# Nanobody substitutions against NlpE from Alistipes putredinis

The target was the copper resistance protein NlpE N-terminal domain-containing protein from Alistipes putredinis.

Target sequence: MDPEGLGGRQVLVYEGTLPAASGDGITCVKLTIESREHSGDGTFTLERFYSEPDARRREVSVRRGRRYTLRGIPENADATVWQLVTEEGDETINLLKGGGDTLTLLDAKQRILPSVSGFELILKRKND

Starting nanobody (VHH), numbered sequentially along the chain: QVQLVESGGGSVQAGGSLRLSCAASGTTGSIIMAGWFRQAPGKEREGVAALDAVSGKTYYADSVKGRFTVSLDNAKNTVYLQMNSLKPEDTALYYCAAIFSPSSGSSLRDFQIYWGQGTQVTVSA

Here is the predicted structure of the unmutated complex.
């Protein structure tokens, strides 16, 4: 029996695009979330890569930290927001959790961004 | 304060053309990314076209590929959408959105996305 009642770890992977951490452009990203069944939060790893037509994916940066769960945005009090806070505490990313296993980037005023096919500030869950 | 103002909307017959403009003012930054979005009555808002100003790469919804062209005039801080071969299905309220470079040395948390108020495009049969 599990003495702490914490259960197994859950690993979720999302891919898509986000602005570069430097603020210089848009990069492809892979976001990995780890949490335990009975924990209200978890950890994240965010990998950013170049987005070039013929180039193999090349890592630009890796950021790690804590994922928290918040409730509510101005447009929807029932919304679920995943807040990523880097270990350094110098970067915070807010992602709106949507249906169909999506995470949508929220701006500084917590407004939703629509997407264009092939170019989204949206992350989608990967099944692997 | 940063403002995005769309213009160029209006009514046109099917097969016609329109050019939308989205002029940015009140910013110290350059456009990093810009896009055009539309919403017709009773339908979900959809992305139409986007431009990555850093790489120059453009993106289009399948429904508009080959007919619409997005472009950027850096000197005027203005994004355009050239719409050719318009169809009644293109009738919608069109919005622009843009992301500006932050101040030098700023992190991702300083990003803001700005939206215009929209311009109506109506295409009659």
């Amino acid at each position: 029996m599990d003495p702490e009642g914490l259960g197994g770890r859950q690993v979720l992977v999302y891919e898509g695009t986000l602005p570069a951490a430097s603020g210089d452009g848009i990069t492809c990203v892979k976001l990995t979330i780890e949490s335990r069944e009975h924990s209200g939060d978890g950890t994240f790893t965010l990998e950013r890569f170049y987005s070039e037509p013929d180039a193999r994916r090349r890592e630009v940066s890796v950021r790690r930290g804590r994922r928290y769960t918040l409730r509510g945005i101005p447009e929807n009090a029932d919304a679920t927001v995943w807040q990523l806070v880097t270990e350094e505490g110098d970067e915070t990313i807010n992602l709106l959790k949507g249906g169909g296993d999506t995470l949508t980037l929220l701006d500084a005023k917590q407004r939703i961004l629509p997407s264009v096919s092939g170019f989204e500030l949206i992350l989608k869950r990967k099944n692997d | 304060q940063v403002q995005l103002v769309e213009s160029g909307g209006g009514s046109v017959q099917a097969g016609g053309s329109l050019r939308l403009s989205c002029a940015a003012s009140g910013t110290t930054g350059s456009i990093i990314m810009a896009g055009w979005f539309r919403q017709a009555p009773g339908k979900e808002r959809e992305g139409v076209a986007a431009l990555d100003a850093v790489s120059g790469k453009t993106y289009y919804a399948d429904s508009v590929k080959g007919r619409f062209t997005v472009s950027l005039d850096n000197a005027k801080n203005t994004v355009y959408l050239q719409m050719n071969s318009l169809k009644p299905e293109d009738t919608a309220l069109y919005y622009c959105a843009a992301i500006f470079s932050p101040s030098s040395g700023s992190s991702l948390r300083d990003f803001q996305i700005y939206w215009g108020q929209g311009t109506q495009v109506t295409v009659s049969a």

All structures and binding effects described here came from computational prediction, not from laboratory experiments.

## 1. S107I

The predicted effect of S107I on binding was downward. It replaced a small polar CDR3 side chain with a branched hydrophobic one. Neither version had a reliable placement on the target, so contacts could not explain the drop.

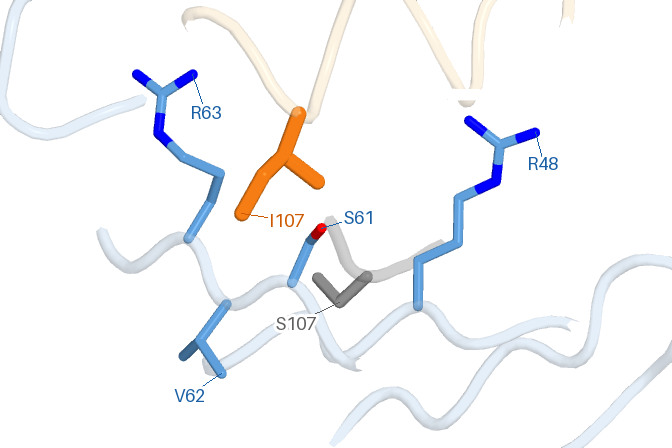
S107I with the old binder laid onto the new pose, showing the old side chain in gray, the new in orange and target R48, S61, V62 and R63 in blue. Dashes in these pictures mark polar contacts in a single prediction; the text follows the consensus of the predictions, so the two can differ.

## 2. R109S

R109S probably left the binder holding the target less tightly than the parent sequence, according to the prediction. CDR3 lost a long, positively charged side chain, but the binding geometry stayed too uncertain to suggest why that mattered.

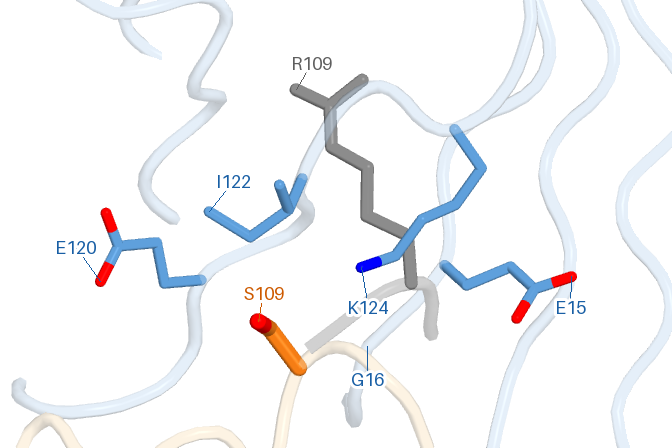
R109S with target E15, G16, E120, I122 and K124, the old binder laid onto the new pose.

## 3. I113K

The binder carrying I113K was predicted to underperform the parent sequence. This CDR3 substitution exchanged a hydrophobic side chain for a charged one. Again there was no dependable complex to interpret, and the starting sequence was kept.

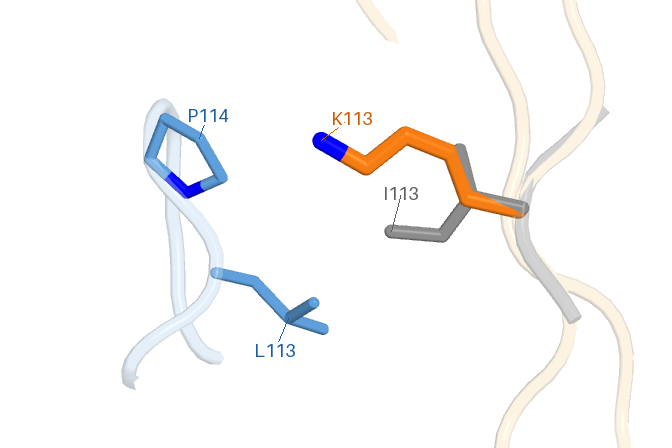
I113K with target L113 and P114, the old binder laid onto the new pose.

## 4. D52M and L108M

Against the target, the D52M and L108M form was computed to perform worse than the parent sequence. Flexible methionines replaced an acid in CDR2 and a leucine in CDR3. The placement remained unresolved, and neither substitution could be singled out.

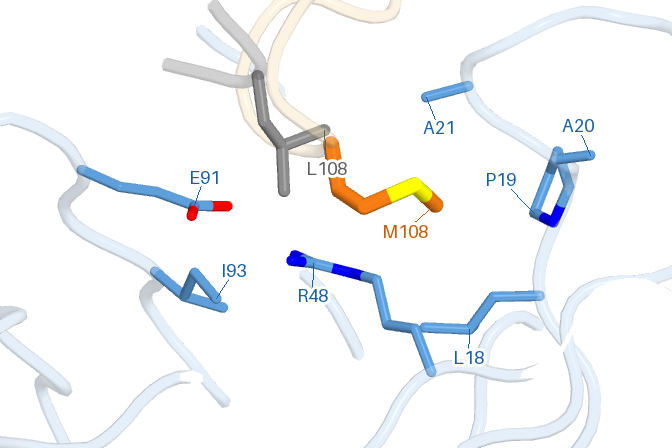
L108M with target L18, P19, A20, A21, R48, E91 and I93.

## 5. D110Q and I113F

Where D110Q and I113F were made together, predicted affinity climbed sharply, and a well-defined complex appeared for the first time. In CDR3, Q110 rested against target T92 and A108. F113 nestled among target L105, D107, R111, I112, L113 and L121, with a backbone hydrogen bond to target D107.

A broad aromatic ring plausibly suited this leucine- and isoleucine-rich patch, while removing the acid at binder position 110 may have eased the approach to a surface bearing acids of its own. The step did not separate these effects. Both substitutions were carried forward into the new parent sequence.

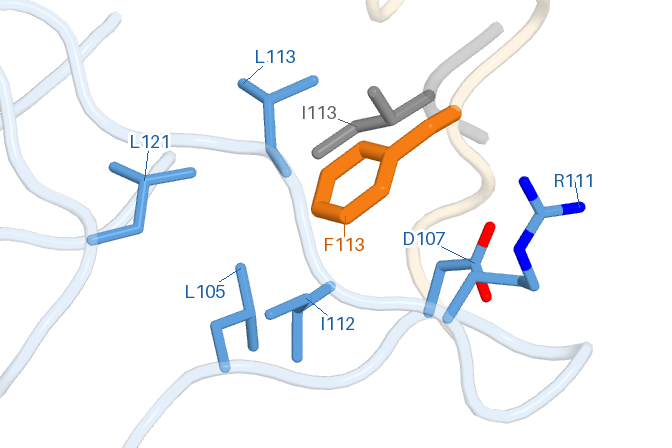
I113F with target L105, D107, R111, I112, L113 and L121.

## 6. Y59W

The prediction placed Y59W about level with the parent sequence. In CDR2, Y59 had lain against target G118 and F119. W59 kept those contacts and added a hydrogen bond to the G118 backbone, while binder D52 gained one to the backbone of target I26. The extra bonds brought no clear benefit, and either ring seemed able to cover this loop. Y59 was retained.

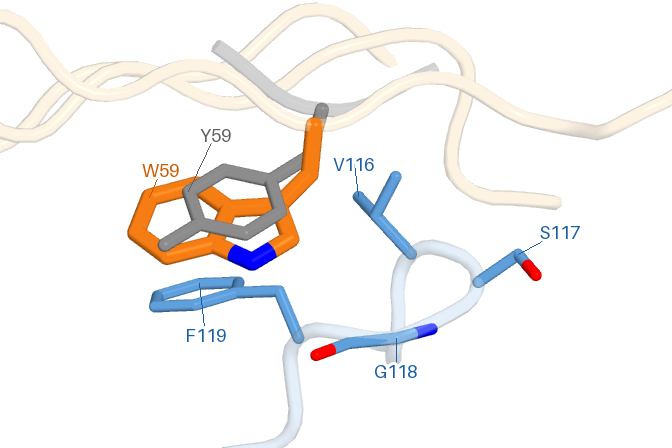
Y59W with target V116, S117, G118 and F119.

## 7. D52I and F111K

For D52I with F111K, the direction of predicted binding was steeply downward, and the complex was no longer well defined. Binder D52 had contacted target I26. F111, in CDR3, had covered target P19, A20 and A21 and shared a backbone-to-backbone hydrogen bond with target A108. Lysine was probably a poor substitute for a ring on that nonpolar stretch, although D52I may also have contributed.

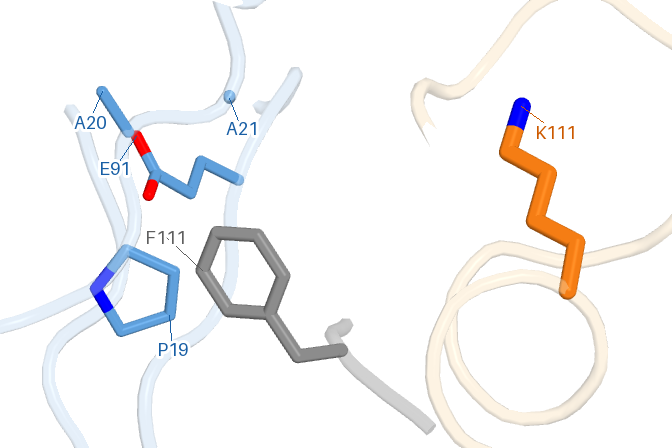
F111K with target P19, A20, A21 and E91, the variant laid onto the earlier design's pose.

## 8. M33V and D52T

M33V with D52T probably left the binder gripping far less tightly than the parent sequence, with no trustworthy placement in the model. In CDR1, M33 had reached target I26, L113 and F119, and binder D52 had also met I26. Valine may have been too short to span that hydrophobic group, but its effect could not be separated from the loss of the aspartate.

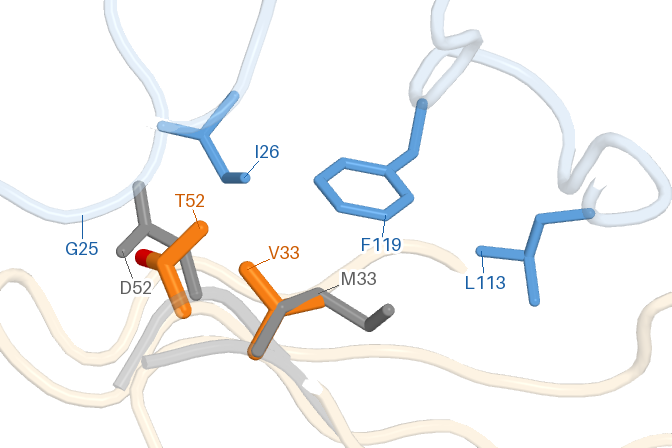
M33V and D52T with target G25, I26, L113 and F119, the variant laid onto the earlier design's pose.

## 9. I32V and A50R

The binder carrying I32V and A50R fell far short of the parent sequence in predicted binding. In CDR1, I32 had only grazed target P19, A20 and G25, whereas V32 settled against target G25 and I26. In CDR2, A50 had fitted against target V116 and F119, but R50 kept only F119.

Elsewhere, binder F37 lost target L113, binder Y59 lost target G118 and binder F113 lost target R111. A long, charged arginine in a snug nonpolar site could have pushed the surfaces apart, though A50R was not tested alone.

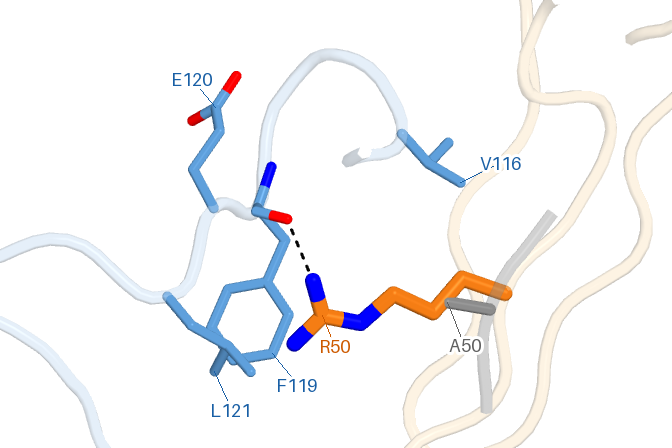
A50R with target V116, F119, E120 and L121.

## 10. I32L and F113Y

Against the target, the I32L and F113Y form did worse than the parent sequence in the prediction. Binder L32 traded the light contacts of I32 for packing on target G23. Y113 retained only target L113 from the broad patch that F113 had occupied, and the hydrogen bond to target D107 disappeared. The added hydroxyl may have been hard to accommodate there, although I32L could have shared in the decline.

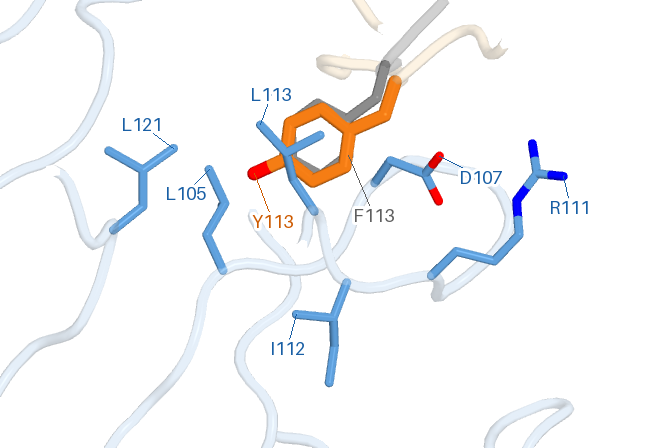
F113Y with target L105, D107, R111, I112, L113 and L121.

## 11. Y59I

Where Y59I was made, modelled affinity slipped. I59 still met target F119 but no longer reached G118. Binder F37 lost target L113, and binder F113 lost target R111 and L121. A hydrogen bond from binder D52 to the target I26 backbone and a contact between binder R109 and target E91 did not compensate. Since tryptophan had been tolerated, position 59 seemed to need a broad ring more than hydrophobicity alone.

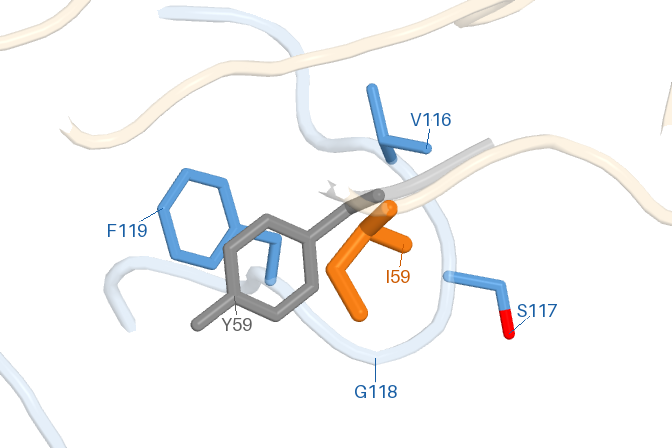
Y59I with target V116, S117, G118 and F119.

## 12. V54I and L108S

V54I with L108S came out roughly level with the parent sequence in predicted binding. In CDR2, I54 lay against target D24 and G25, just as V54 had. Binder L108 had only brushed target D90 and E91, and S108 made similarly faint contact with target G89 through T92. Both positions appeared tolerant, unless opposing effects cancelled. Neither substitution was kept.

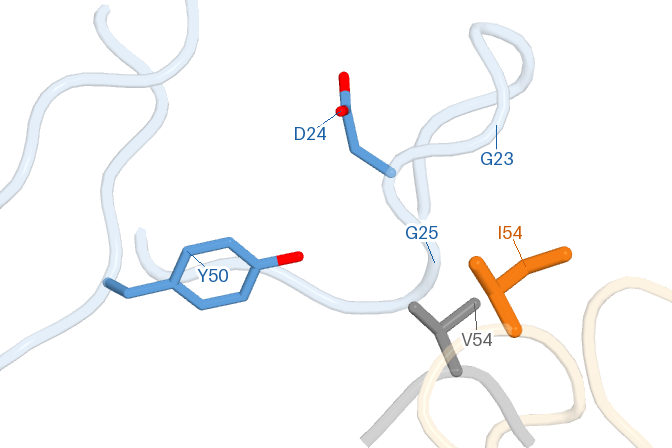
V54I with target G23, D24, G25 and Y50.

## 13. D52L and F113V

The computed effect of D52L with F113V on binding was strongly downward, leaving no reliable complex. Valine probably could not fill the space that binder F113 had occupied among target L105, I112, L113 and L121. However, binder D52, next to target I26, was replaced as well, so the loss could not be assigned to one position.

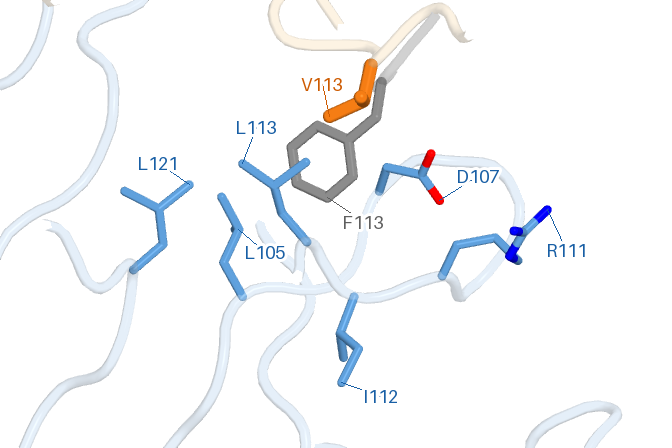
F113V with target L105, D107, R111, I112, L113 and L121, the variant laid onto the earlier design's pose.

## 14. Y59V and L108K

Y59V with L108K was expected to leave the binder attached less tightly than the parent sequence. V59 touched target V116 as well as G118 and F119, and K108 only skimmed target G89, D90 and T92. Binder D52 gained contact with target F119 and a hydrogen bond to the target I26 backbone.

As with Y59I, though, binder F37 lost target L113 and binder F113 lost target L121. The recurrence suggested that the ring at position 59 helped seat the wider interface, although L108K may have played a part.

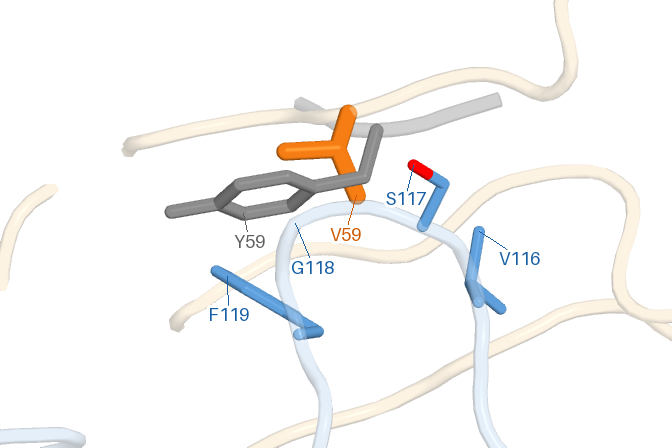
Y59V with target V116, S117, G118 and F119.

## 15. I99E

The binder carrying I99E was predicted to underperform the parent sequence by a wide margin and could no longer be placed with confidence. I99, in CDR3, had packed against target P19. Glutamate probably put a charge into a nonpolar contact with no partner to offset the cost of shedding water.

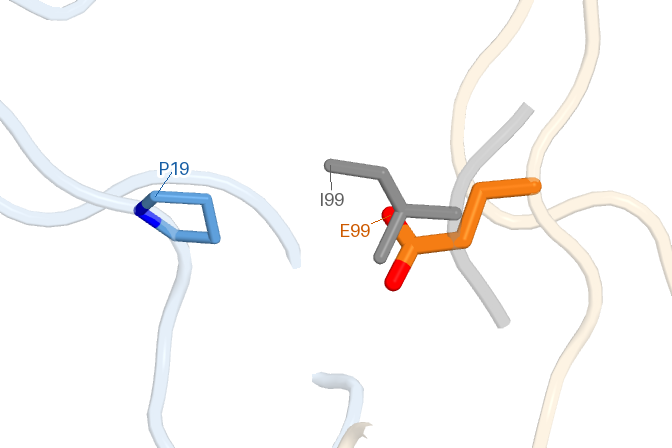
I99E with target P19.

## 16. S101D

Against the target, the S101D form was predicted to perform better than the parent sequence. S101, in CDR3, had made no consistent contact. D101 rested on target A21 and hydrogen-bonded to the backbone of target S22 and G23. A carboxylate is a good acceptor for exposed backbone NH groups, which likely explained its fit to this loop.

Binder R109 also gained a salt bridge with target D90, while coming close to the like charge of target R63. S101D was carried forward.

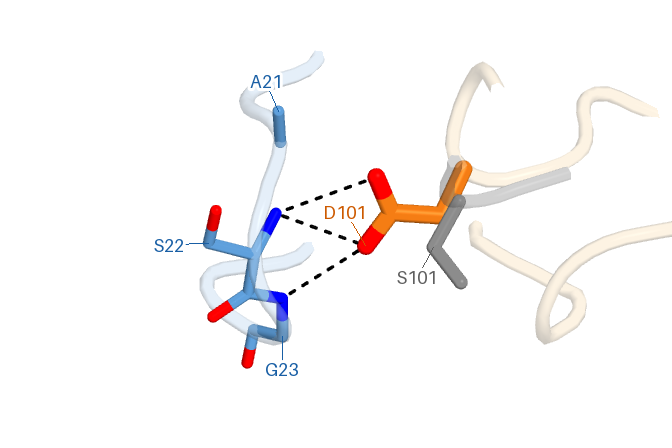
S101D with target A21, S22 and G23.

## 17. M33F and S103G

Where M33F and S103G were made, computed affinity rose. F33 packed against target L113 and F119, as M33 did in the parent sequence, and binder A50 lost its contact with target F119. Position 103, in CDR3, had no stable target contact before or after.

The contacts therefore did not explain the gain. A rigid ring may have filled the hydrophobic site better, or glycine may have relaxed the loop. Both substitutions were carried forward.

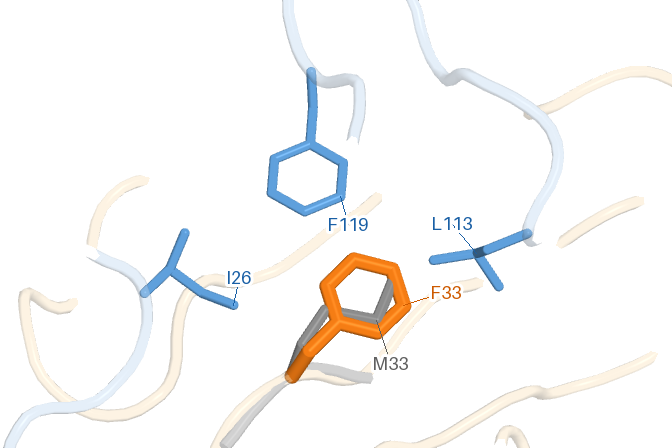
M33F with target I26, L113 and F119.

## 18. F113D

The prediction put F113D far below the parent sequence, with no dependable complex remaining. Binder F113 had packed among target L105, D107, R111, I112, L113 and L121, with backbone hydrogen bonds to D107 and R111. Aspartate removed the ring and presumably brought a charge into a largely hydrophobic patch beside another acid. As a lone substitution, it showed how heavily the modelled interface depended on this position.

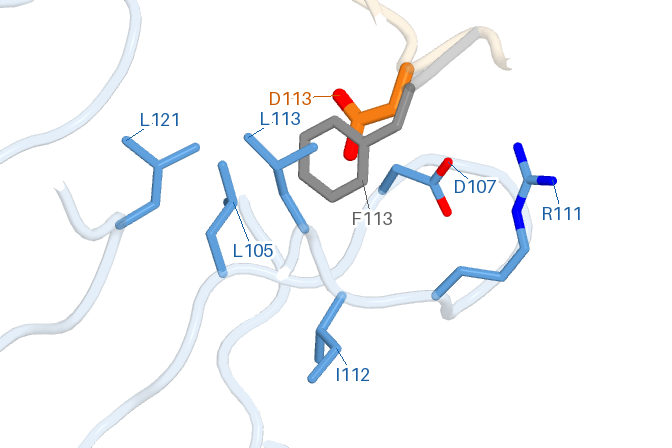
F113D with target L105, D107, R111, I112, L113 and L121, the variant laid onto the earlier design's pose.

## Final design and target preferences

The best design came from step 17 and carried M33F, S101D, S103G, D110Q and I113F. It had a confidently modelled interface and was predicted to bind far better than the starting nanobody.

Final sequence: QVQLVESGGGSVQAGGSLRLSCAASGTTGSIIFAGWFRQAPGKEREGVAALDAVSGKTYYADSVKGRFTVSLDNAKNTVYLQMNSLKPEDTALYYCAAIFDPGSGSSLRQFQFYWGQGTQVTVSA

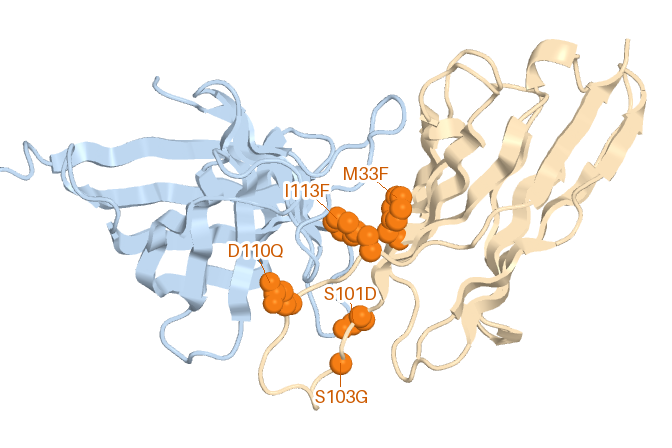
The whole final complex, with the target in pale blue, the binder in pale orange and side chains that differ from the start as orange spheres.

The predictions favored aromatic cover of the target's hydrophobic surface. Binder F113 occupied the patch around target L105, I112, L113 and L121, and designs replacing it with tyrosine, valine or aspartate all fared worse. Binder F33 and framework residues F37 and W115 also converged on target L113. Along the target's V116 to F119 loop, the preferred arrangement was a small residue at binder position 50 and tyrosine or tryptophan at 59.

At target P19 to A21, the predictions favored nonpolar I99 and F111 on the binder, with D101 accepting hydrogen bonds from the adjoining backbone. Binder R109 paired with target D90, and neutral Q110 lay against target A108. Binder D52 was best left beside target I26, although it was only ever replaced alongside another substitution. Binder positions 54 and 108 seemed more forgiving.

The main things to avoid were charges at the nonpolar contacts (binder positions 50, 99, 111 and 113) and smaller branched side chains at 33, 59 and 113. The evidence was firmest for I99E, F113D and Y59I, each made alone.